Engineer: Let's start with the sequences. The target is the molybdopterin synthase sulfur carrier subunit from an Alphaproteobacteria bacterium, possibly one domain of it: MSGSITLTVNLFGAFRGHENGKPLTLSLPHGATLVQARSALKAALNDHPLIDDSALADETQILPEDAVFERDTQLAILPPVCGG
The binder is a nanobody of 126 residues, and this is the starting design: QVQLVESGGGLVQAGGSLRLSCAVSGRTDGLSTVGWFRQAPGKEREFVATINWARGVTLYADSVKGRFTISRDTAKNMVFLQMNSLKIEDTALYYCAVEIIYVRRGSFKIIDEFYWGQGTQVTVSS

The two are predicted to dock like this:
């Protein structure tokens, strides 16, 4: 068993309506995928309709679709925005 | 910078209707949440209705559900609030507000900015 990791997810845009915008804490297995993280976020945010169109980012980049999480990580979730 | 100009407020009898408009101009890349808030005399500003600019997903305060409808025109950069079945309790200064989210070019830093209009008065009489 590789144990679990903690993802701390800062909320932006419409997602800030959840619990006065406090960051979400997710506990996931070591090696969890971006798909698994998005699924956990969707559950925690009561199936918010913007989750599937959102981007997850760490401190350096918007995460690619094949990202995996091997350690405790600080994230942001960004709703879709007007692209200009 | 972003500029917001509200219009459409006025005096209306209870049970009547008004339509508020907000023109959004200036730098509009990154528009995320756009919406309406209101402040009655002696009360704190409260959320009324919001719409996600890119996807059109809406959210309403419980006190206005079924009576108010937010909509947007992305070609004209306008947001609207159709207010039906108005009550005396809806009397307030109504503010248009927008949130801009973007990533600063050259570094990865998420910037989250909020802009407010000056407000338009809605007064509902008995």
Both chains are numbered sequentially from their first residue. What does the site look like?

Analyst: Each structure and each shift in binding here is computed, not measured, so whether any design really binds is unknown. The nanobody is modelled against four neighbouring parts of the target: the tail from P79 to G84, the loop around P49, L50 and D53, the stretch from F12 to G17, and the edge from A57 to I62. In the starting design, CDR1 residues G30 and L31 pair backbone to backbone with the target's C82. In CDR2, N52, W53, A54, R55 and V57 cover L50 and the tail, and R55 forms a salt bridge with D53. In CDR3, E99 and D112 form salt bridges with R16, I101 and I110 pack against F12, and F108 covers the A57 to I62 edge.

Engineer: The first step makes three mutations: D to A at position 29, T to D at position 33 and N to H at position 52. Do they strengthen how the binder holds the target?

Analyst: Yes, binding is predicted to strengthen, and all three carry forward into the reference. A29, like D29 before it, only grazes the tail at C82 to G84. T33 hydrogen-bonds to the backbone of A14, whereas D33 packs against A14 instead. H52 keeps N52's contact with L50 and its hydrogen bond to the backbone of P80, and adds packing on P80. Histidine's larger ring may suit that proline, but the three mutations arrive together, so none can be credited alone.

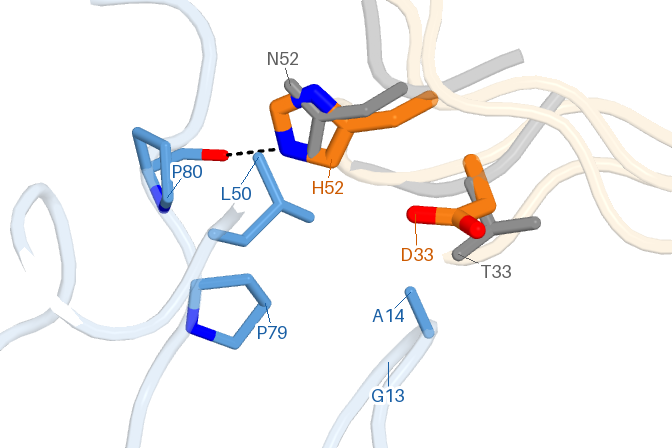
Close-up of T to D at position 33 and N to H at position 52, with the old side chains in gray, the new ones in orange and target residues G13, A14, L50, P79 and P80 in blue. Dashes in these pictures mark polar contacts in a single prediction; only those that persist from model to model count as bonds in the text.

Engineer: Next, A to L at position 29, in CDR1 beside the target's tail. How does binding shift, if at all?

Analyst: It shifts downward in the prediction, so A29 stays. L29 has no steady contact with the target, and both backbone hydrogen bonds to C82, from G30 and L31, disappear. L31 packs on P80 and V81 instead. The bulkier leucine probably disturbs the way this loop lies along the tail.

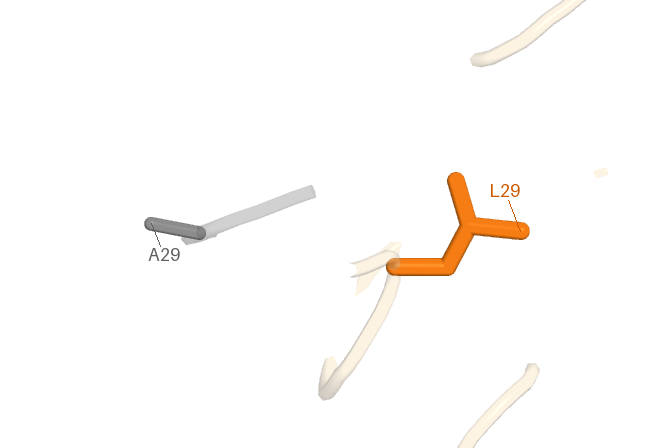
Close-up of A to L at position 29, with the old binder laid onto the new pose and no target residue close enough to be drawn.

Engineer: This step pairs G to V at position 30 with D to M at position 112. Is it correct to say that the variant outperforms the reference?

Analyst: Incorrect; it is predicted to underperform by a wide margin, and the reference stands. G30 pairs with the backbone of C82, while D112 packs on F12 and forms a salt bridge with R16. The model doesn't settle on a placement for the variant, so its new contacts can't be read. Methionine has no charge to offer R16, a likely part of the loss, though the step doesn't separate the two mutations.

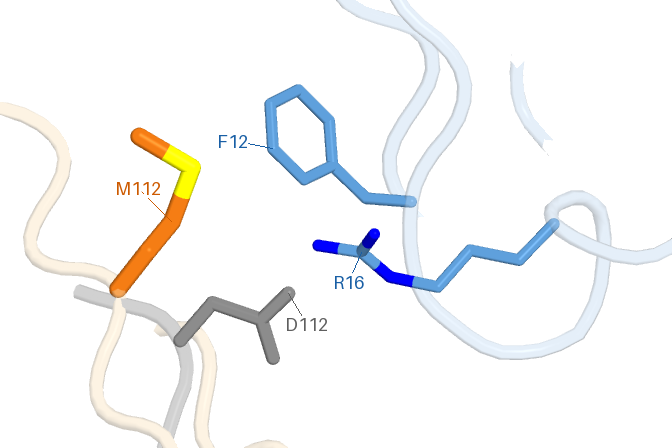
Close-up of D to M at position 112, with target residues F12 and R16.

Engineer: Now a single mutation in CDR3, I to F at position 110. Does it leave the target bound more firmly than the reference does?

Analyst: No, far less firmly, by prediction, so I110 stays. I110 sits between the target's F12 and L78. With phenylalanine there, the binder has no reliable modelled position. The larger ring may simply not fit the space that isoleucine fills.

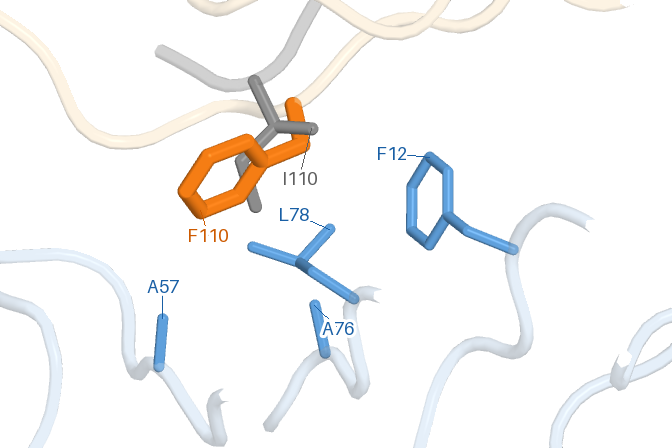
Close-up of I to F at position 110, with target residues F12, A57, A76 and L78.

Engineer: Two more in CDR3: I to T at position 101 and D to G at position 112. Would this variant bind less well than the reference?

Analyst: Yes, much less well, according to the prediction, and neither is kept. I101 packs on F12 and P79, and D112 packs on F12 and pairs with R16. The variant's pose is too uncertain to show what replaces those contacts. Threonine is less greasy than isoleucine, and glycine has no side chain to reach R16, so either change could contribute.

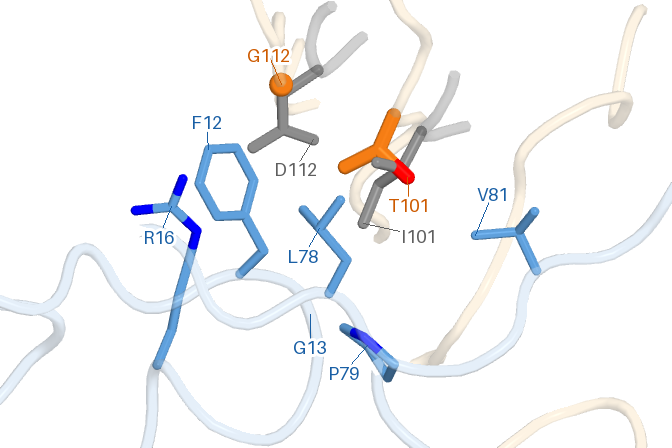
Close-up of I to T at position 101 and D to G at position 112, with target residues F12, G13, R16, L78, P79 and V81.

Engineer: This step combines G to M at position 30 with R to I at position 55. Does it strengthen the hold on the target?

Analyst: No, binding is predicted to get far weaker, and the reference is unchanged. G30 makes its backbone bond to C82, and R55 packs on L50 and forms a salt bridge with D53. No dependable arrangement emerges for the variant. Isoleucine can't answer the charge on D53, which may matter, but G30 changes in the same step.

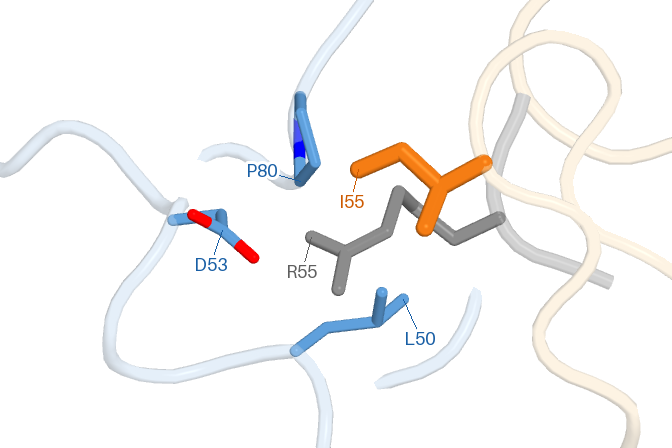
Close-up of R to I at position 55, with target residues L50, D53 and P80.

Engineer: Next come D to K at position 33, L to V at position 59 and F to I at position 114. How does binding shift?

Analyst: It shifts sharply downward in the prediction, so all three are dropped. D33 packs on A14, while L59 and F114 make only marginal contact with G17 and R16. The variant's placement is unresolved, and with three mutations at once the contacts don't reveal which one does the damage.

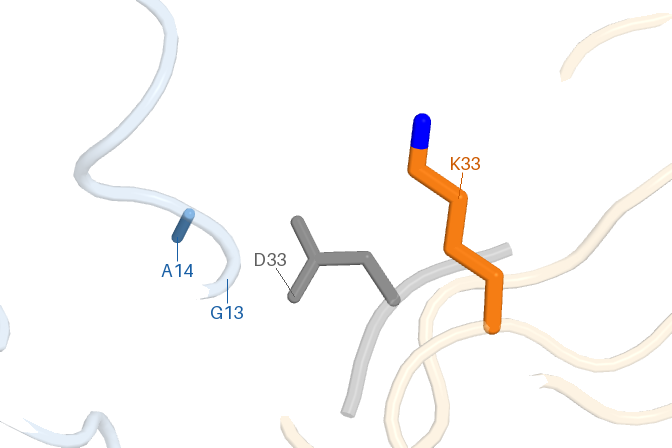
Close-up of D to K at position 33, with target residues G13 and A14.

Engineer: Another triple: T to I at position 28, F to N at position 108 and I to M at position 110. Does this variant outperform the reference?

Analyst: It doesn't; it is predicted to do far worse, and the reference stays. F108 covers A57, E59, T60, Q61 and I62, but N108 only brushes T60. M110 keeps L78 and gains A57, yet loses F12. I28 now packs on C82, while L31 and W53 both lose that contact. Asparagine is probably too small and polar to replace phenylalanine's broad ring, though the loss belongs to the whole set.

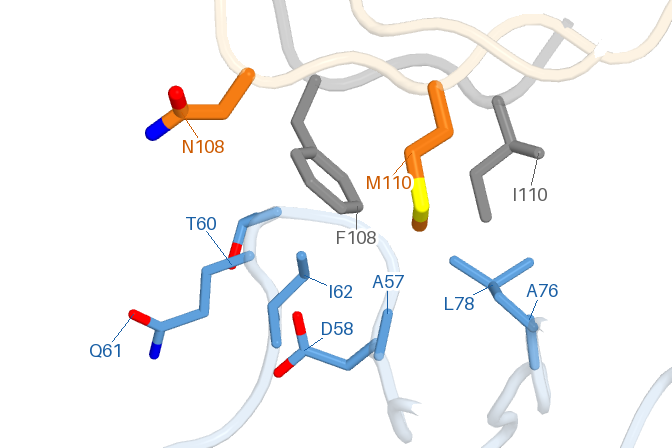
Close-up of F to N at position 108 and I to M at position 110, with target residues A57, D58, T60, Q61, I62, A76 and L78.

Engineer: Back to CDR2, with H to Y at position 52 alone. Is the target held more firmly than by the reference?

Analyst: No, much less firmly, the prediction says, so H52 remains. H52 packs on L50 and P80 and hydrogen-bonds to the backbone of P80. Y52 keeps L50 and reaches A14, but loses both contacts with P80. D33 also loses its packing on A14, and F108 lets go of I62. New packing by A54 on P80 and E99 on G13 doesn't make up for this. Tyrosine's extra size probably pushes its neighbours out of place.

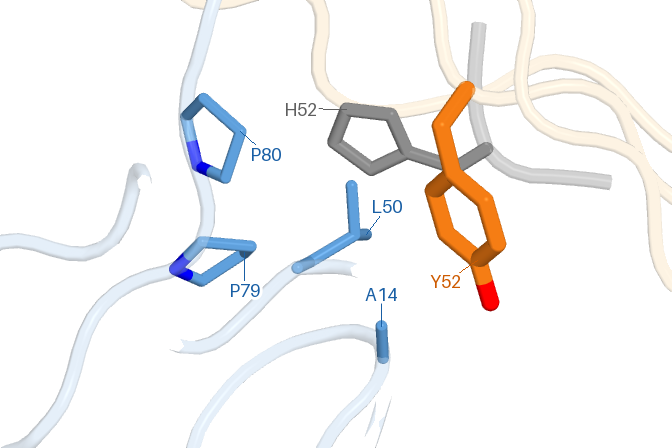
Close-up of H to Y at position 52, with target residues A14, L50, P79 and P80.

Engineer: Two positions along, A to P at position 54. Would that bind less well than the reference?

Analyst: No, it is predicted to bind better, and P54 joins the reference. A54 has no steady contact in the reference, whereas P54 packs on V81 in the target's tail. Proline offers more nonpolar surface than alanine, which likely suits valine.

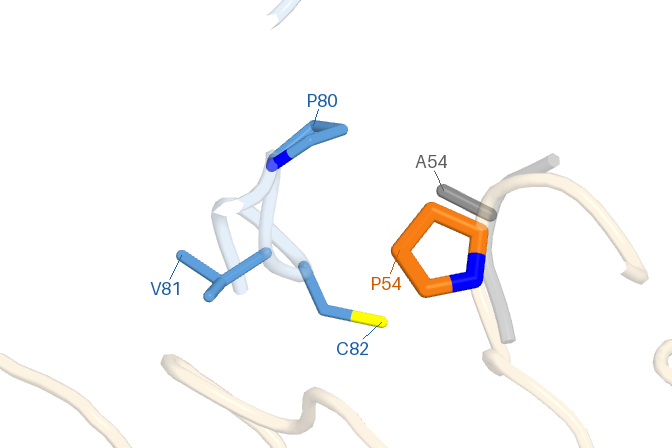
Close-up of A to P at position 54, with target residues P80, V81 and C82.

Engineer: With P54 in place, the next mutation is R to S at position 55. Does it strengthen binding?

Analyst: No, binding is predicted to weaken, so R55 stays. R55 packs on L50 and P80 and has its salt bridge with D53. S55 barely meets L50 and loses the rest. A new contact between the binder's F47 and the target's H18 doesn't compensate. Serine is probably too short for this spot, and it carries no charge to pair with D53.

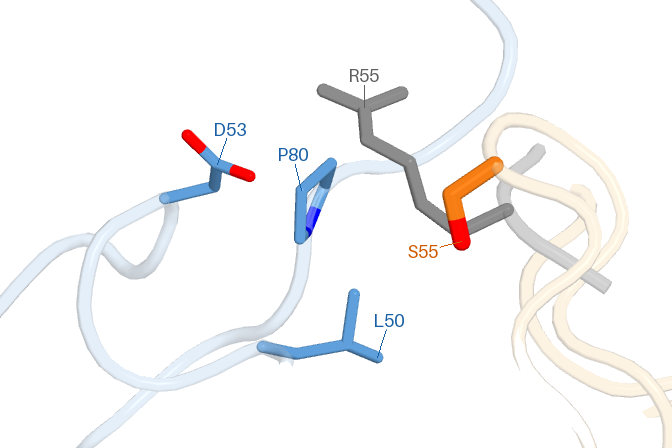
Close-up of R to S at position 55, with target residues L50, D53 and P80.

Engineer: Now R to Y at position 55 together with V to I at position 57. How does binding shift?

Analyst: It shifts upward in the prediction, and both mutations enter the reference. Y55 packs on L50, D53 and P80, and trades the salt bridge with D53 for a hydrogen bond. I57 keeps V57's packing on P49 and L50. E99 loses its hydrogen bond to the backbone of G13. Tyrosine's ring may suit L50 and P80, but this step alone can't divide the gain between the two mutations.

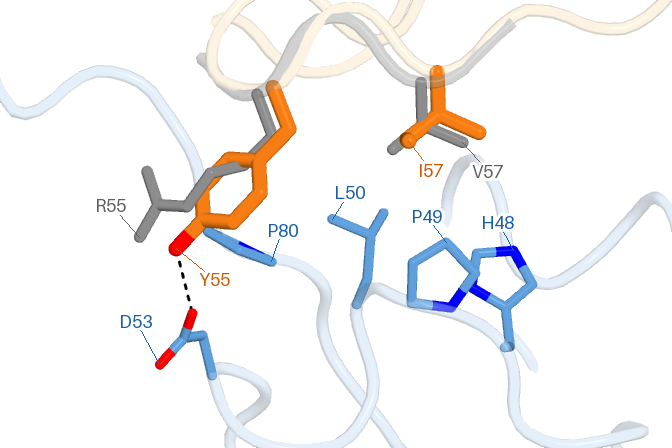
Close-up of R to Y at position 55 and V to I at position 57, with target residues H48, P49, L50, D53 and P80.

Engineer: This step takes S to D at position 32 and F to E at position 108. Does the variant outperform the updated reference?

Analyst: No; it is predicted to fall far short, and neither mutation is kept. D32 gains packing on G13 and a hydrogen bond to the backbone of A14. E108 holds T60 and Q61 but gives up A57, E59 and I62. Placing a negative charge near the target's own E59 is a plausible cost, though the two mutations aren't tested apart.

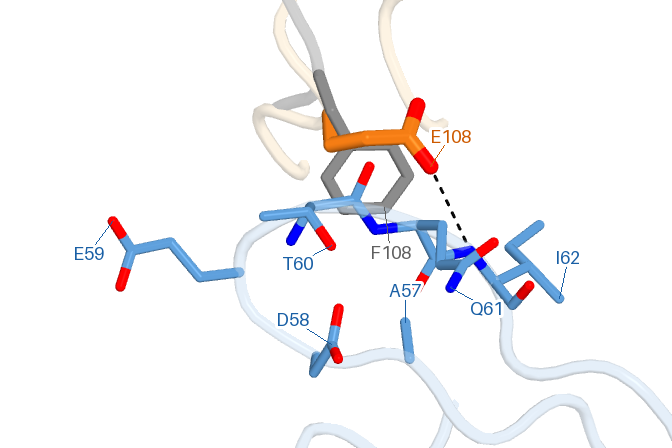
Close-up of F to E at position 108, with target residues A57, D58, E59, T60, Q61 and I62.

Engineer: Three mutations again: L to I at position 31, Y to K at position 55 and I to V at position 100. Is the target bound more firmly?

Analyst: No, less firmly, by prediction, so the reference holds. I31 keeps the backbone bond to C82 but loses its packing there. K55 still touches L50, D53 and P80, with a salt bridge to D53 in place of the hydrogen bond. Position 100 has no steady contact either way, and F47 gains H18. Losing tyrosine's aromatic ring may hurt, but the drop is shared by all three.

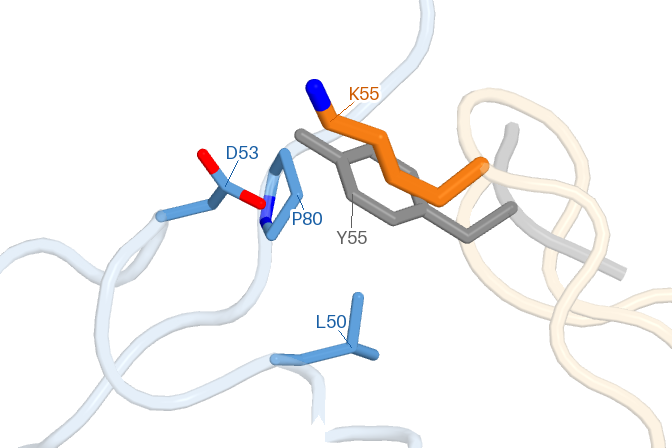
Close-up of Y to K at position 55, with target residues L50, D53 and P80.

Engineer: What about Y to R at position 55 by itself, with I57 kept? Would it bind less well than the reference?

Analyst: Yes, less well, as predicted, so Y55 stays. R55 restores the salt bridge with D53 and packs on L50 and P80, but no longer packs on D53. E99 also regains its bond to the backbone of G13, and that isn't enough. With I57 present, tyrosine is favored over arginine, perhaps because its ring suits this partly greasy surface.

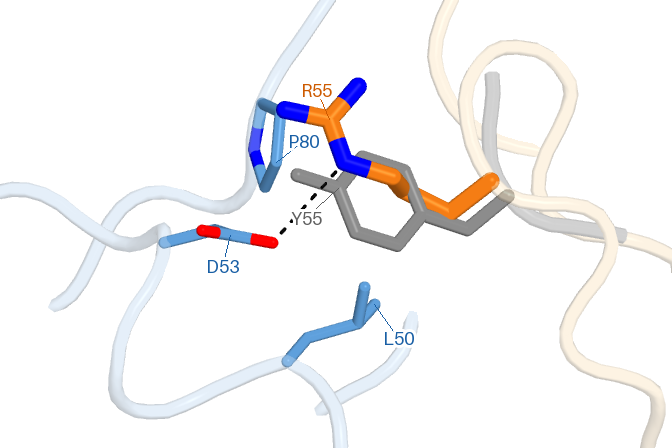
Close-up of Y to R at position 55, with target residues L50, D53 and P80.

Engineer: Next, G to S at position 30 with D to S at position 33. Does this pair strengthen the hold?

Analyst: No, it is predicted to weaken it greatly, and both are rejected. S30 keeps the backbone hydrogen bond to C82, so losing that bond can't be the explanation. S33 only skims G13 and A14, where D33 packs on A14, and L31 loses its packing on C82. Serine's smaller, uncharged side chain may be a poor stand-in for aspartate, but the pair leaves this open.

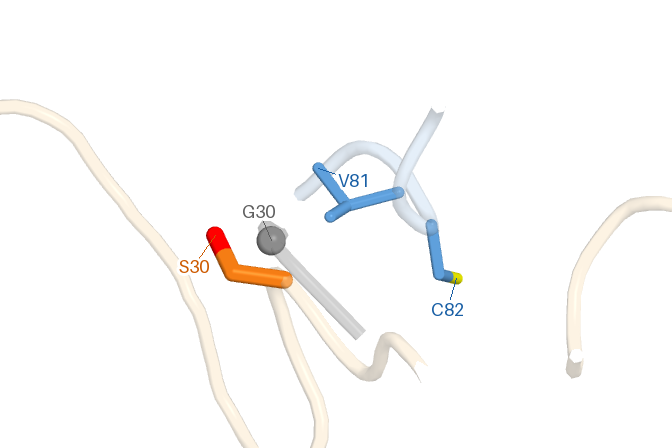
Close-up of G to S at position 30, with target residues V81 and C82.

Engineer: Position 110 again, this time I to P alone. How does binding shift?

Analyst: It shifts steeply downward in the prediction, leaving I110 in place. I110 packs on F12 and L78, and the proline variant has no trustworthy pose to compare. Proline's rigid ring probably constrains the loop and fills the space differently from isoleucine.

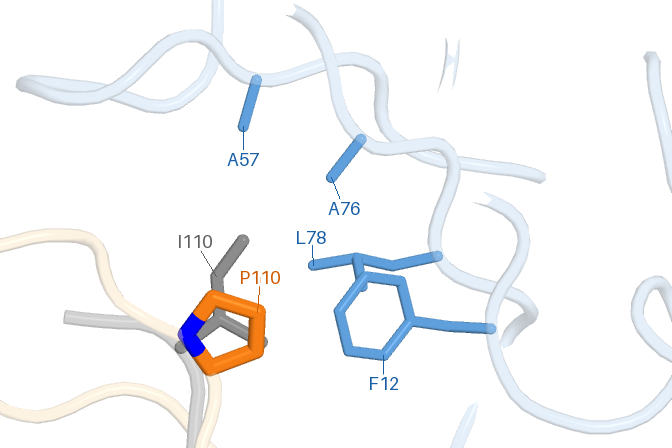
Close-up of I to P at position 110, with target residues F12, A57, A76 and L78.

Engineer: And H to M at position 52 with W to V at position 53. Does that variant outperform the reference?

Analyst: No; it is predicted to be far worse, and the reference keeps H52 and W53. H52 packs on L50 and P80 and bonds to the backbone of P80, while W53 packs on C82. The variant's position is too poorly defined to read. Methionine lacks histidine's hydrogen-bonding ability and valine is much smaller than tryptophan, so either could contribute.

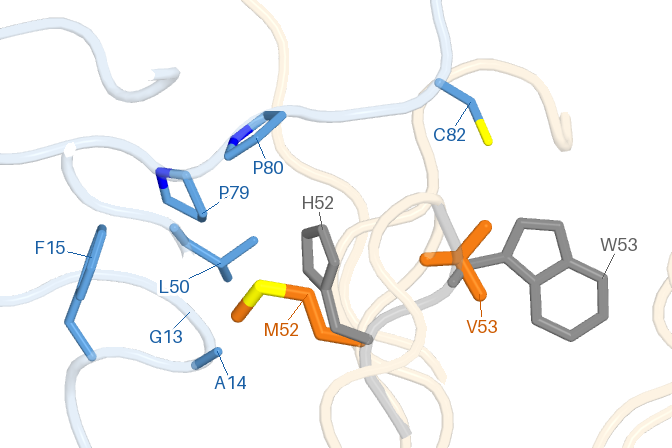
Close-up of H to M at position 52 and W to V at position 53, with the variant laid onto the earlier design's pose and target residues G13, A14, F15, L50, P79, P80 and C82.

Engineer: Which design stands as the best overall, then?

Analyst: The one with A29, D33, H52, P54, Y55 and I57, predicted to bind far better than the starting design: QVQLVESGGGLVQAGGSLRLSCAVSGRTAGLSDVGWFRQAPGKEREFVATIHWPYGITLYADSVKGRFTISRDTAKNMVFLQMNSLKIEDTALYYCAVEIIYVRRGSFKIIDEFYWGQGTQVTVSS

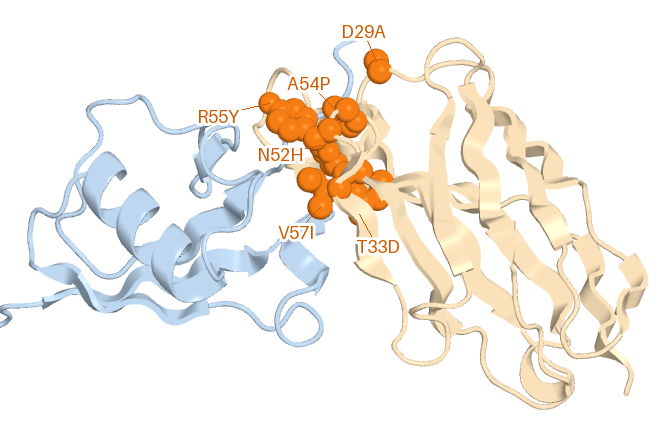
The whole final complex, with the target in pale blue, the binder in pale orange and the side chains that differ from the start as orange spheres.

Engineer: So what does this target want from a binder?

Analyst: The predictions favor a mostly greasy surface with a few well-placed polar groups. Against F12 and L78, position 110 wants isoleucine: phenylalanine and proline each fail alone, and methionine fails within a set. Position 108 favors a broad aromatic over the A57 to I62 edge, since asparagine and glutamate both do badly, though always with partners. Beside L50, D53 and P80, position 55 favors tyrosine, which combines a ring with a polar group; arginine is second best, and serine is too small. Position 52 favors histidine, which both packs on P80 and bonds to its backbone, and position 54 favors proline against V81.

Other lessons are less certain because the mutations came in groups. Keeping an acid at 112 to face R16, isoleucine at 101, aspartate at 33, tryptophan at 53 and glycine at 30 all look prudent. E99 also pairs with R16, but was never varied. What to avoid is clearer: bulk at position 29, where leucine costs the backbone bonds to C82, and oversized or rigid replacements at 110.